The starting design is an antibody Fv set against a KTSC domain-containing protein from a Verrucomicrobiota bacterium, possibly a single domain of that protein. Every structure and binding effect here comes from a prediction model, not from measurement. Numbering runs sequentially along each chain.

Target: MPRQKVTSSDIASIGYDEASGTLEIEFHATGLYRYFSVPRTVYDDLLATPSPGKFFRQNIKGKFAWEKVSSP

Starting design: VH: QVQLQQSGPELVRPGASVKISCKASGYTFTNYAMNWVKQRPGQGLEWIGWIAPLNGHTKYNEKFKGKATLTVDKSSSTAFMQLSSLTSEDSAVYFCATSGTYDLEYWGQGTTVTVSS VL: DIVMTQAAFSNPVTLGTSASISCRSSKSVIDNFGINDVYWYLQRPGQSPQLLIYRASNRASGVPDRFSGSGSGTDFALRISRVEAEDVGVYYCGQGHEYPFTFGTGTKLELK

This is the structural model for those sequences.
Amino acid sequence: MPRQKVTSSDIASIGYDEASGTLEIEFHATGLYRYFSVPRTVYDDLLATPSPGKFFRQNIKGKFAWEKVSSP
Amino acid sequence: QVQLQQSGPELVRPGASVKISCKASGYTFTNYAMNWVKQRPGQGLEWIGWIAPLNGHTKYNEKFKGKATLTVDKSSSTAFMQLSSLTSEDSAVYFCATSGTYDLEYWGQGTTVTVSS
Amino acid sequence: DIVMTQAAFSNPVTLGTSASISCRSSKSVIDNFGINDVYWYLQRPGQSPQLLIYRASNRASGVPDRFSGSGSGTDFALRISRVEAEDVGVYYCGQGHEYPFTFGTGTKLELK
Repeated sequence: MPRQKVTSSDIASIGYDEASGTLEIEFHATGLYRYFSVPRTVYDDLLATPSPGKFFRQNIKGKFAWEKVSSP
Repeated sequence: QVQLQQSGPELVRPGASVKISCKASGYTFTNYAMNWVKQRPGQGLEWIGWIAPLNGHTKYNEKFKGKATLTVDKSSSTAFMQLSSLTSEDSAVYFCATSGTYDLEYWGQGTTVTVSS
Repeated sequence: DIVMTQAAFSNPVTLGTSASISCRSSKSVIDNFGINDVYWYLQRPGQSPQLLIYRASNRASGVPDRFSGSGSGTDFALRISRVEAEDVGVYYCGQGHEYPFTFGTGTKLELK
């Protein structure tokens, strides 16, 4: 899926596929992850925040099923 | 109010299959993965896997691959787990569980499966 | 797989006193953000598990403040101050650091 680059110390890029509800997050330190069954509003808020890394820790980490796709 | 209502107890013979259900209400079913957990007396809790209801994507604990098959029916907000080739090792209580604010926050009441000859 | 180790029984406690339950993981469960991916559940007799603590130390919604979690890396504890009769049951620790998610075998809390 397409991902857009973001300015963050933790996150390199973010993508979302609305048809599947799949959120992709590329982390600088640990690589590419997929998060499943993620509401569109969570994705929209993640893109809108001035601090994507903080938003991830507070609103995504430990709340959605995930899989590691690749290492950096 | 999130509620997960599971199907009733099952008494089945070795070698058969069983399909148990988990009907969700009180939230948007397609917004969260549905997890399944096995509990045997004295064995604690074992995570079986999850299914993402929107697209049917699954992840299984390797121990349960070939044993458990997870499916959903989006129109009825119901998740299913089929257990195949049943043995006495499959006799257990099976829970469905989903996320709320935190992962594995809401649990169904459990479904007892008893495999006996 | 990450092994979560708990003793099968806590020391029996008197109502109104404190109890502590330990959990040890075979591998560090700290993520790259410094978050410990440890969860605590209570299963009361005849009930499904109830989430008490997430991320090692945060109480889930509606959980009384007499429950607290601590620890980091591989060593974790759940503390129950002012134990009440409704706290009787089996306590499980679990890790969400990597798949498969794994749980301890449970620690039974008993009253004297």

The light chain surrounds target Lys61: Asp31 and Asp37 form salt bridges with it, and Arg55 hydrogen-bonds to its backbone. Light Phe33 rests against target Asp10, Phe27, Phe56 and Arg57, while light Tyr99 meets target Trp66. On the heavy side, Trp50 and His57 cover target Phe36, CDR-H2 reaches the loop around target Ser20, and CDR-H3 runs along target Gly62 and Lys63. This design is the first baseline.

## Variant 1: light D37F/H97K/Y99R

These replacements bring a large predicted loss. Light Asp37 pairs with target Lys61 in the baseline, while light His97 grazes target Trp66 and light Tyr99 lies against it and bonds to its backbone. The variant cannot be placed reliably. Removing an acid and adding positive charges plausibly suits this lysine-bearing surface poorly, but the effects cannot be separated.

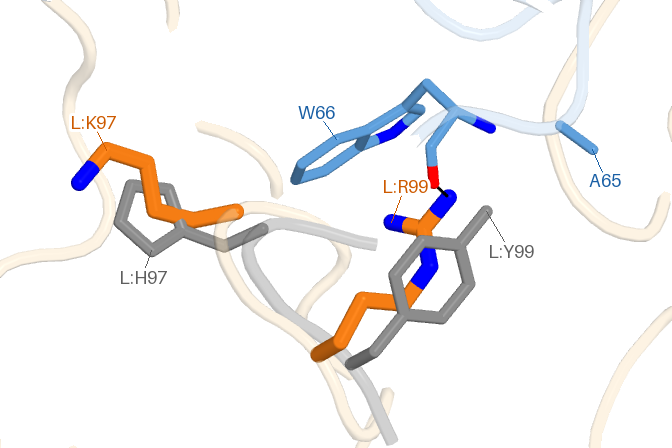
Light Y99R and H97K near target Ala65 and Trp66, with old side chains gray, new ones orange and target residues blue. Only one of the repeated predictions is pictured each time, with dashes for its possible hydrogen bonds; some don't hold up in repeat predictions, and the text doesn't count them.

## Variant 2: light N32L

N32L is predicted to be tolerated, with no clear change. Leucine sits against target Thr30 just as asparagine does, suggesting that this contact does not need a polar amide. The baseline keeps Asn32.

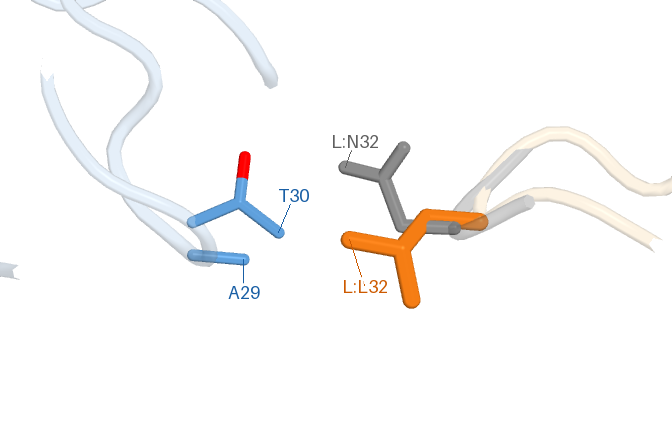
Light N32L beside target Ala29 and Thr30.

## Variant 3: heavy W50S, light R55A/F101I

Predicted affinity decreases sharply, and no dependable complex emerges. Heavy Trp50 normally covers target Phe36 and Ala65, light Arg55 bonds to the backbone of target Arg57 and Lys61, and light Phe101 only brushes target Trp66. Serine cannot supply the broad ring, nor alanine the side-chain hydrogen bonds, so either could contribute.

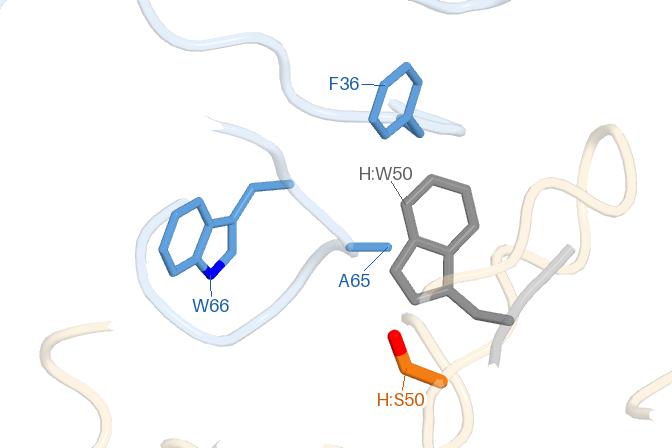
Heavy W50S with target Phe36, Ala65 and Trp66.

## Variant 4: heavy N31I, light R55H/Y99R

This combination is expected to reduce affinity. Heavy Ile31 has only a glancing contact with target Pro39, where asparagine sits snugly. The shorter light His55 loses arginine's bonds to the target backbone, and light Arg99 stays against target Trp66 without tyrosine's hydrogen bond. Heavy Ser99 also loses its bond to target Lys63. The cost may be shared, and the baseline stands.

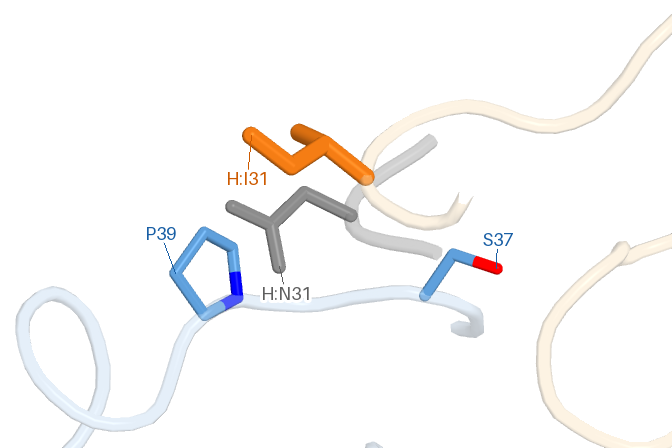
Heavy N31I near target Ser37 and Pro39.

## Variant 5: light I35D

With I35D, predicted affinity is essentially unchanged. Isoleucine leans on target Arg57 and Lys61, whereas aspartate forms a salt bridge with Arg57. Both residues have long aliphatic stems and charged tips, so this may be an even trade of packing for charge pairing. The baseline retains Ile35.

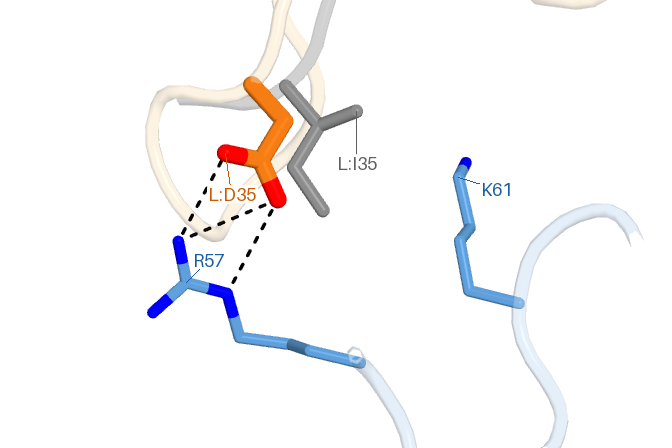
Light I35D beside target Arg57 and Lys61.

## Variant 6: heavy Y102R/D103F, light Y99F

The variant is far inferior by the score and has no trustworthy placement. In the baseline, heavy Tyr102 skims target Gly62, and heavy Asp103 rests on it with a backbone-to-backbone hydrogen bond. Added bulk or positive charge may be unwelcome here. Light Phe99 also lacks the hydroxyl that can bond to the backbone of target Trp66, so the cause remains open.

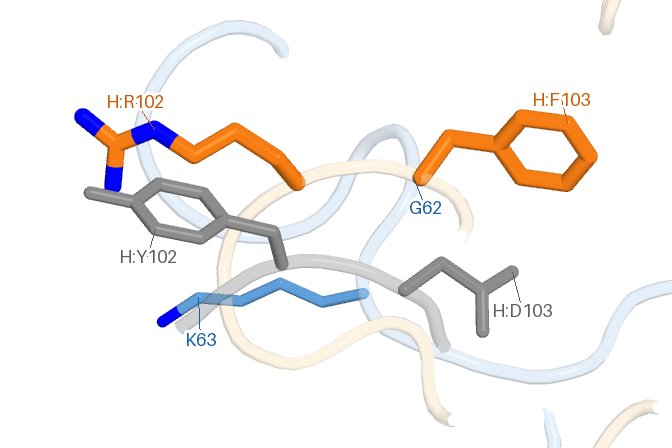
Heavy D103F and Y102R near target Gly62 and Lys63.

## Variant 7: light D31Y

D31Y is predicted to be severely damaging. Aspartate both touches target Lys61 and pairs with its charge, and with tyrosine the complex is no longer modelled convincingly. This single replacement suggests that the site needs the negative charge, has little room for a ring, or both.

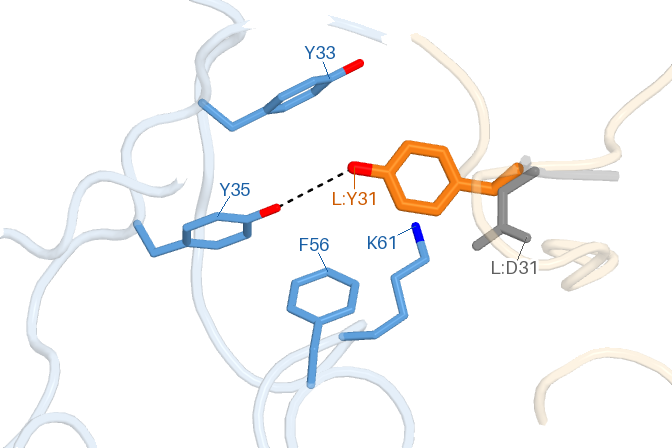
Light D31Y with target Tyr33, Tyr35, Phe56 and Lys61.

## Variant 8: heavy S99Q

S99Q comes out about level by the score. Serine hydrogen-bonds to the backbone of target Lys63, while the longer glutamine lies against that residue instead. The bond appears replaceable, and Ser99 stays in the baseline.

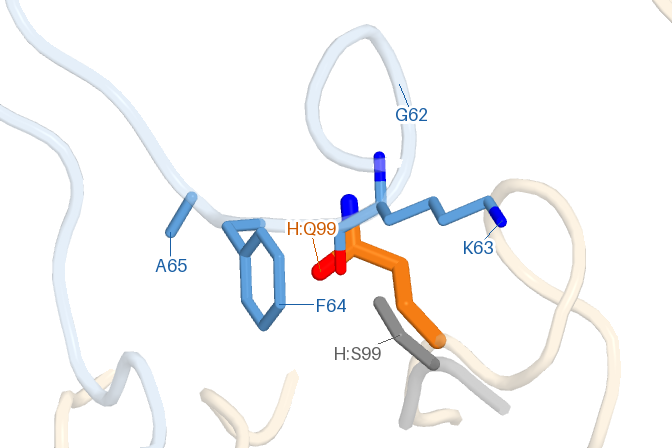
Heavy S99Q alongside target Gly62, Lys63, Phe64 and Ala65.

## Variant 9: heavy N31S/H57Y, light Y99R

A large predicted loss follows, with no reliable binding arrangement. The original residues contact target Pro39, Phe36 and Trp66, respectively. Variant 4 holds a pose with light Y99R, so that replacement need not undo the complex, and the contacts do not identify a culprit.

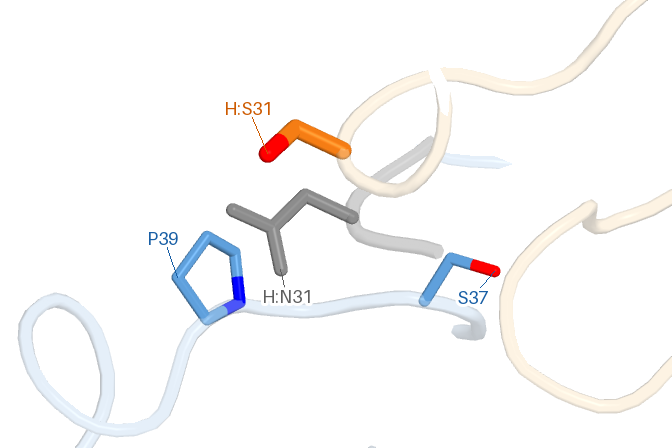
Heavy N31S near target Ser37 and Pro39.

## Variant 10: light D37R

D37R is expected to reduce affinity greatly. The salt-bridge partner of target Lys61 becomes a longer, positively charged residue, and the model finds no convincing fit. Repulsion or crowding may contribute, but variant 1 also fares badly with neutral phenylalanine here, consistent with a need for the acid itself.

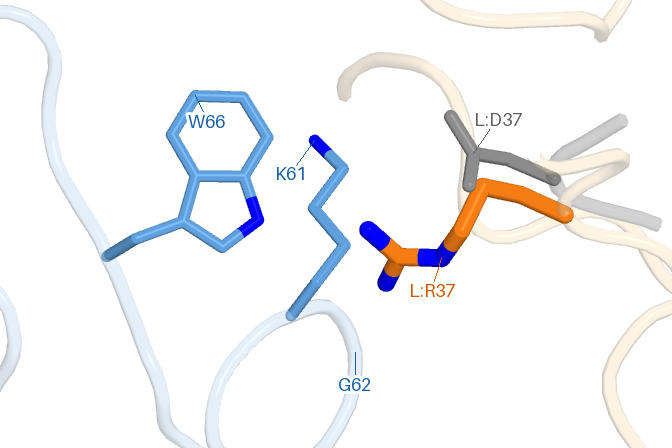
Light D37R with target Lys61, Gly62 and Trp66.

## Variant 11: heavy D103P

Predicted affinity increases with D103P, which enters the baseline. Proline keeps the contact with target Gly62 but loses the backbone hydrogen bond, while heavy His57 gains a bond to target Glu67. The compact ring may steady CDR-H3 without the bulk of the phenylalanine in variant 6, though the contacts alone do not establish this.

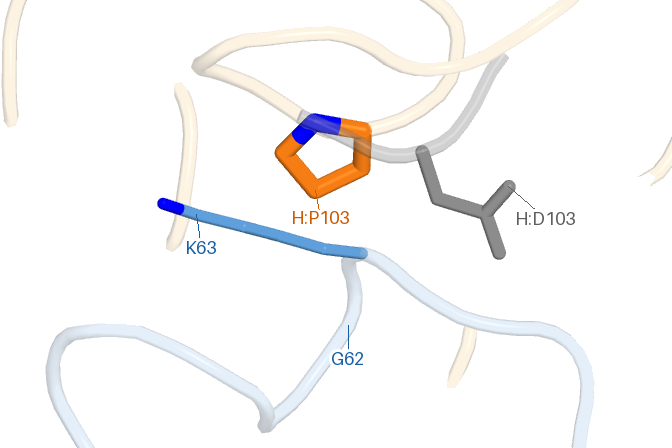
Heavy D103P beside target Gly62 and Lys63.

## Variant 12: heavy G100N, light D31A/Y99H

These replacements are predicted to be damaging relative to the new baseline. Light Ala31 loses the salt bridge and hardly reaches target Lys61. Light His99 still meets target Trp66 but makes no bond to its backbone, and heavy Asn100, like glycine, only grazes target Lys63. The missing polar contacts are plausible causes. A pose survives with alanine at light 31, hinting that tyrosine's bulk adds to the trouble in variant 7.

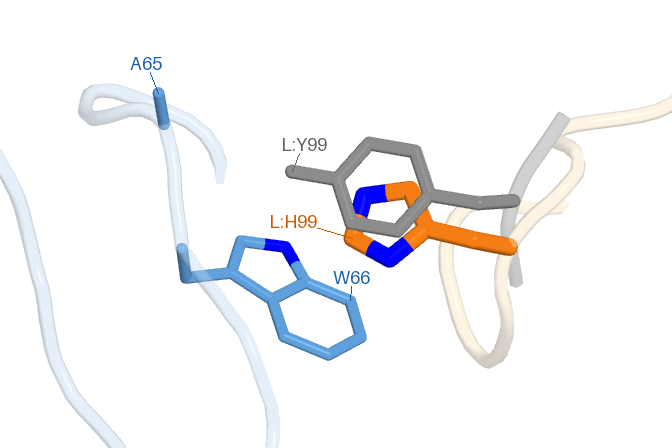
Light Y99H near target Ala65 and Trp66.

## Variant 13: heavy N55A

N55A gives a predicted gain and is carried forward. Alanine touches target Ser20 as asparagine does, and the bond between heavy His57 and target Glu67 disappears. No new contact explains the result, although a methyl group may fit this loop more easily than an amide that must shed water.

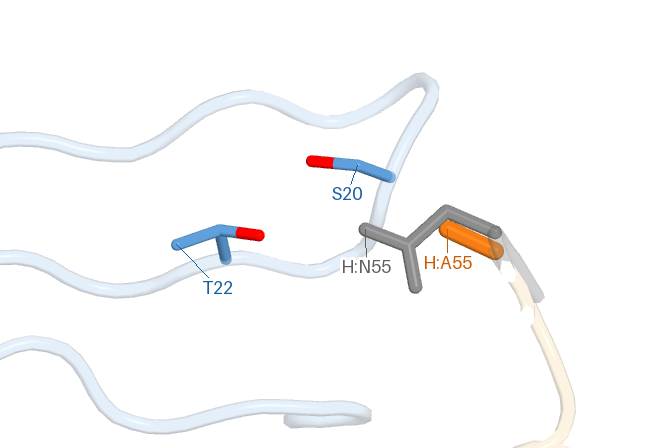
Heavy N55A near target Ser20 and Thr22.

## Variant 14: heavy L54Y/G100L, light G96F

This set is predicted to be advantageous, and all three replacements join the baseline. Heavy Leu54 rests on target Ser20. Tyrosine extends that contact to Gly21 and Ser37, hydrogen-bonds to the backbone of Glu18, and bonds through its own backbone to Ser37. Heavy Ala52 now meets target Phe36, while CDR-H3 loses hydrogen bonds to target Lys63.

Heavy Leu100 and light Phe96 remain marginal contacts with target Lys63 and Trp66, respectively. Tyrosine's ring and hydroxyl therefore offer the most visible explanation, but its contribution is not isolated.

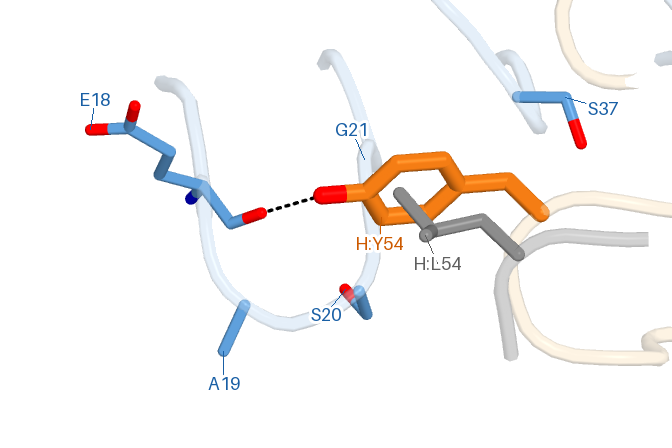
Heavy L54Y with target Glu18, Ala19, Ser20, Gly21 and Ser37.

## Variant 15: heavy Y54G/Y102H, light F96G

The result is inferior by the score, so the baseline is kept. Heavy Gly54 gives up tyrosine's packing and hydrogen bonds, barely reaching target Ser37, and heavy Ala52 leaves target Phe36. Heavy 102 and light 96 are peripheral both before and after. This fits a role for Tyr54, although light 96 changes alongside it again.

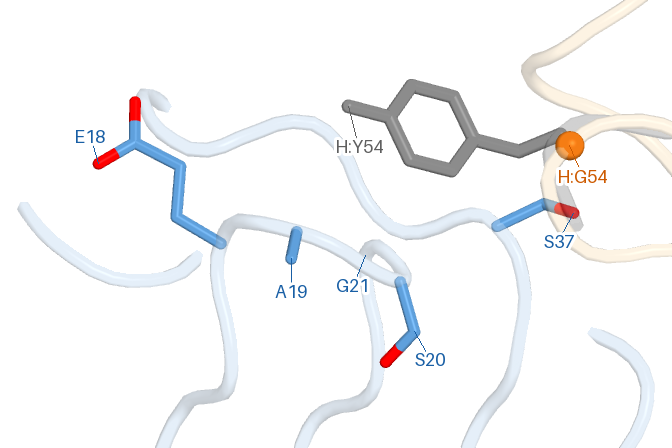
Heavy Y54G with target Glu18, Ala19, Ser20, Gly21 and Ser37.

## The final design and the target's preferences

Variant 14 is the best overall, carrying heavy L54Y/N55A/G100L/D103P and light G96F. It is far superior to the start by the score, and its interface is confidently modelled.

Final design: VH: QVQLQQSGPELVRPGASVKISCKASGYTFTNYAMNWVKQRPGQGLEWIGWIAPYAGHTKYNEKFKGKATLTVDKSSSTAFMQLSSLTSEDSAVYFCATSLTYPLEYWGQGTTVTVSS VL: DIVMTQAAFSNPVTLGTSASISCRSSKSVIDNFGINDVYWYLQRPGQSPQLLIYRASNRASGVPDRFSGSGSGTDFALRISRVEAEDVGVYYCGQFHEYPFTFGTGTKLELK

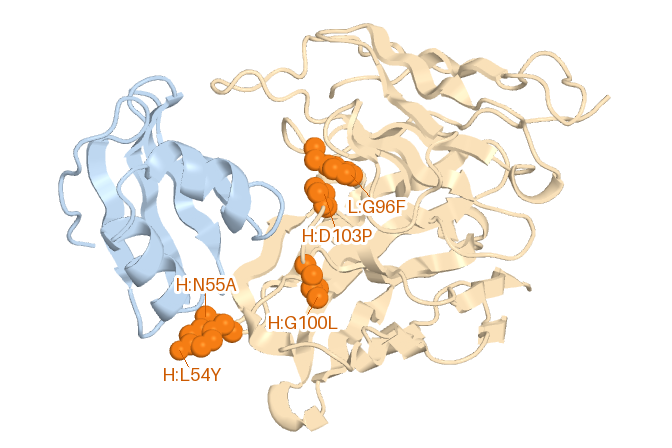
The whole final complex, with the target pale blue, the binder pale orange and side chains that differ from the start shown as orange spheres.

The predictions favor short acidic side chains at light 31 and 37 around target Lys61, alanine at heavy 55 and proline at heavy 103. On evidence from combined replacements, they also favor tyrosine at heavy 54 against the target's Glu18–Gly21 loop, tryptophan at heavy 50 over target Phe36, and arginine at light 55 and tyrosine at light 99 to bond with the target backbone. Light Phe33 and the final salt bridge from heavy Lys59 to target Glu67 are part of the modelled interface but remain untested.

Light 32, light 35 and heavy 99 each tolerate the alternative tried. The clearest thing to avoid, by these predictions, is a bulky or positive side chain in place of either acid facing target Lys61.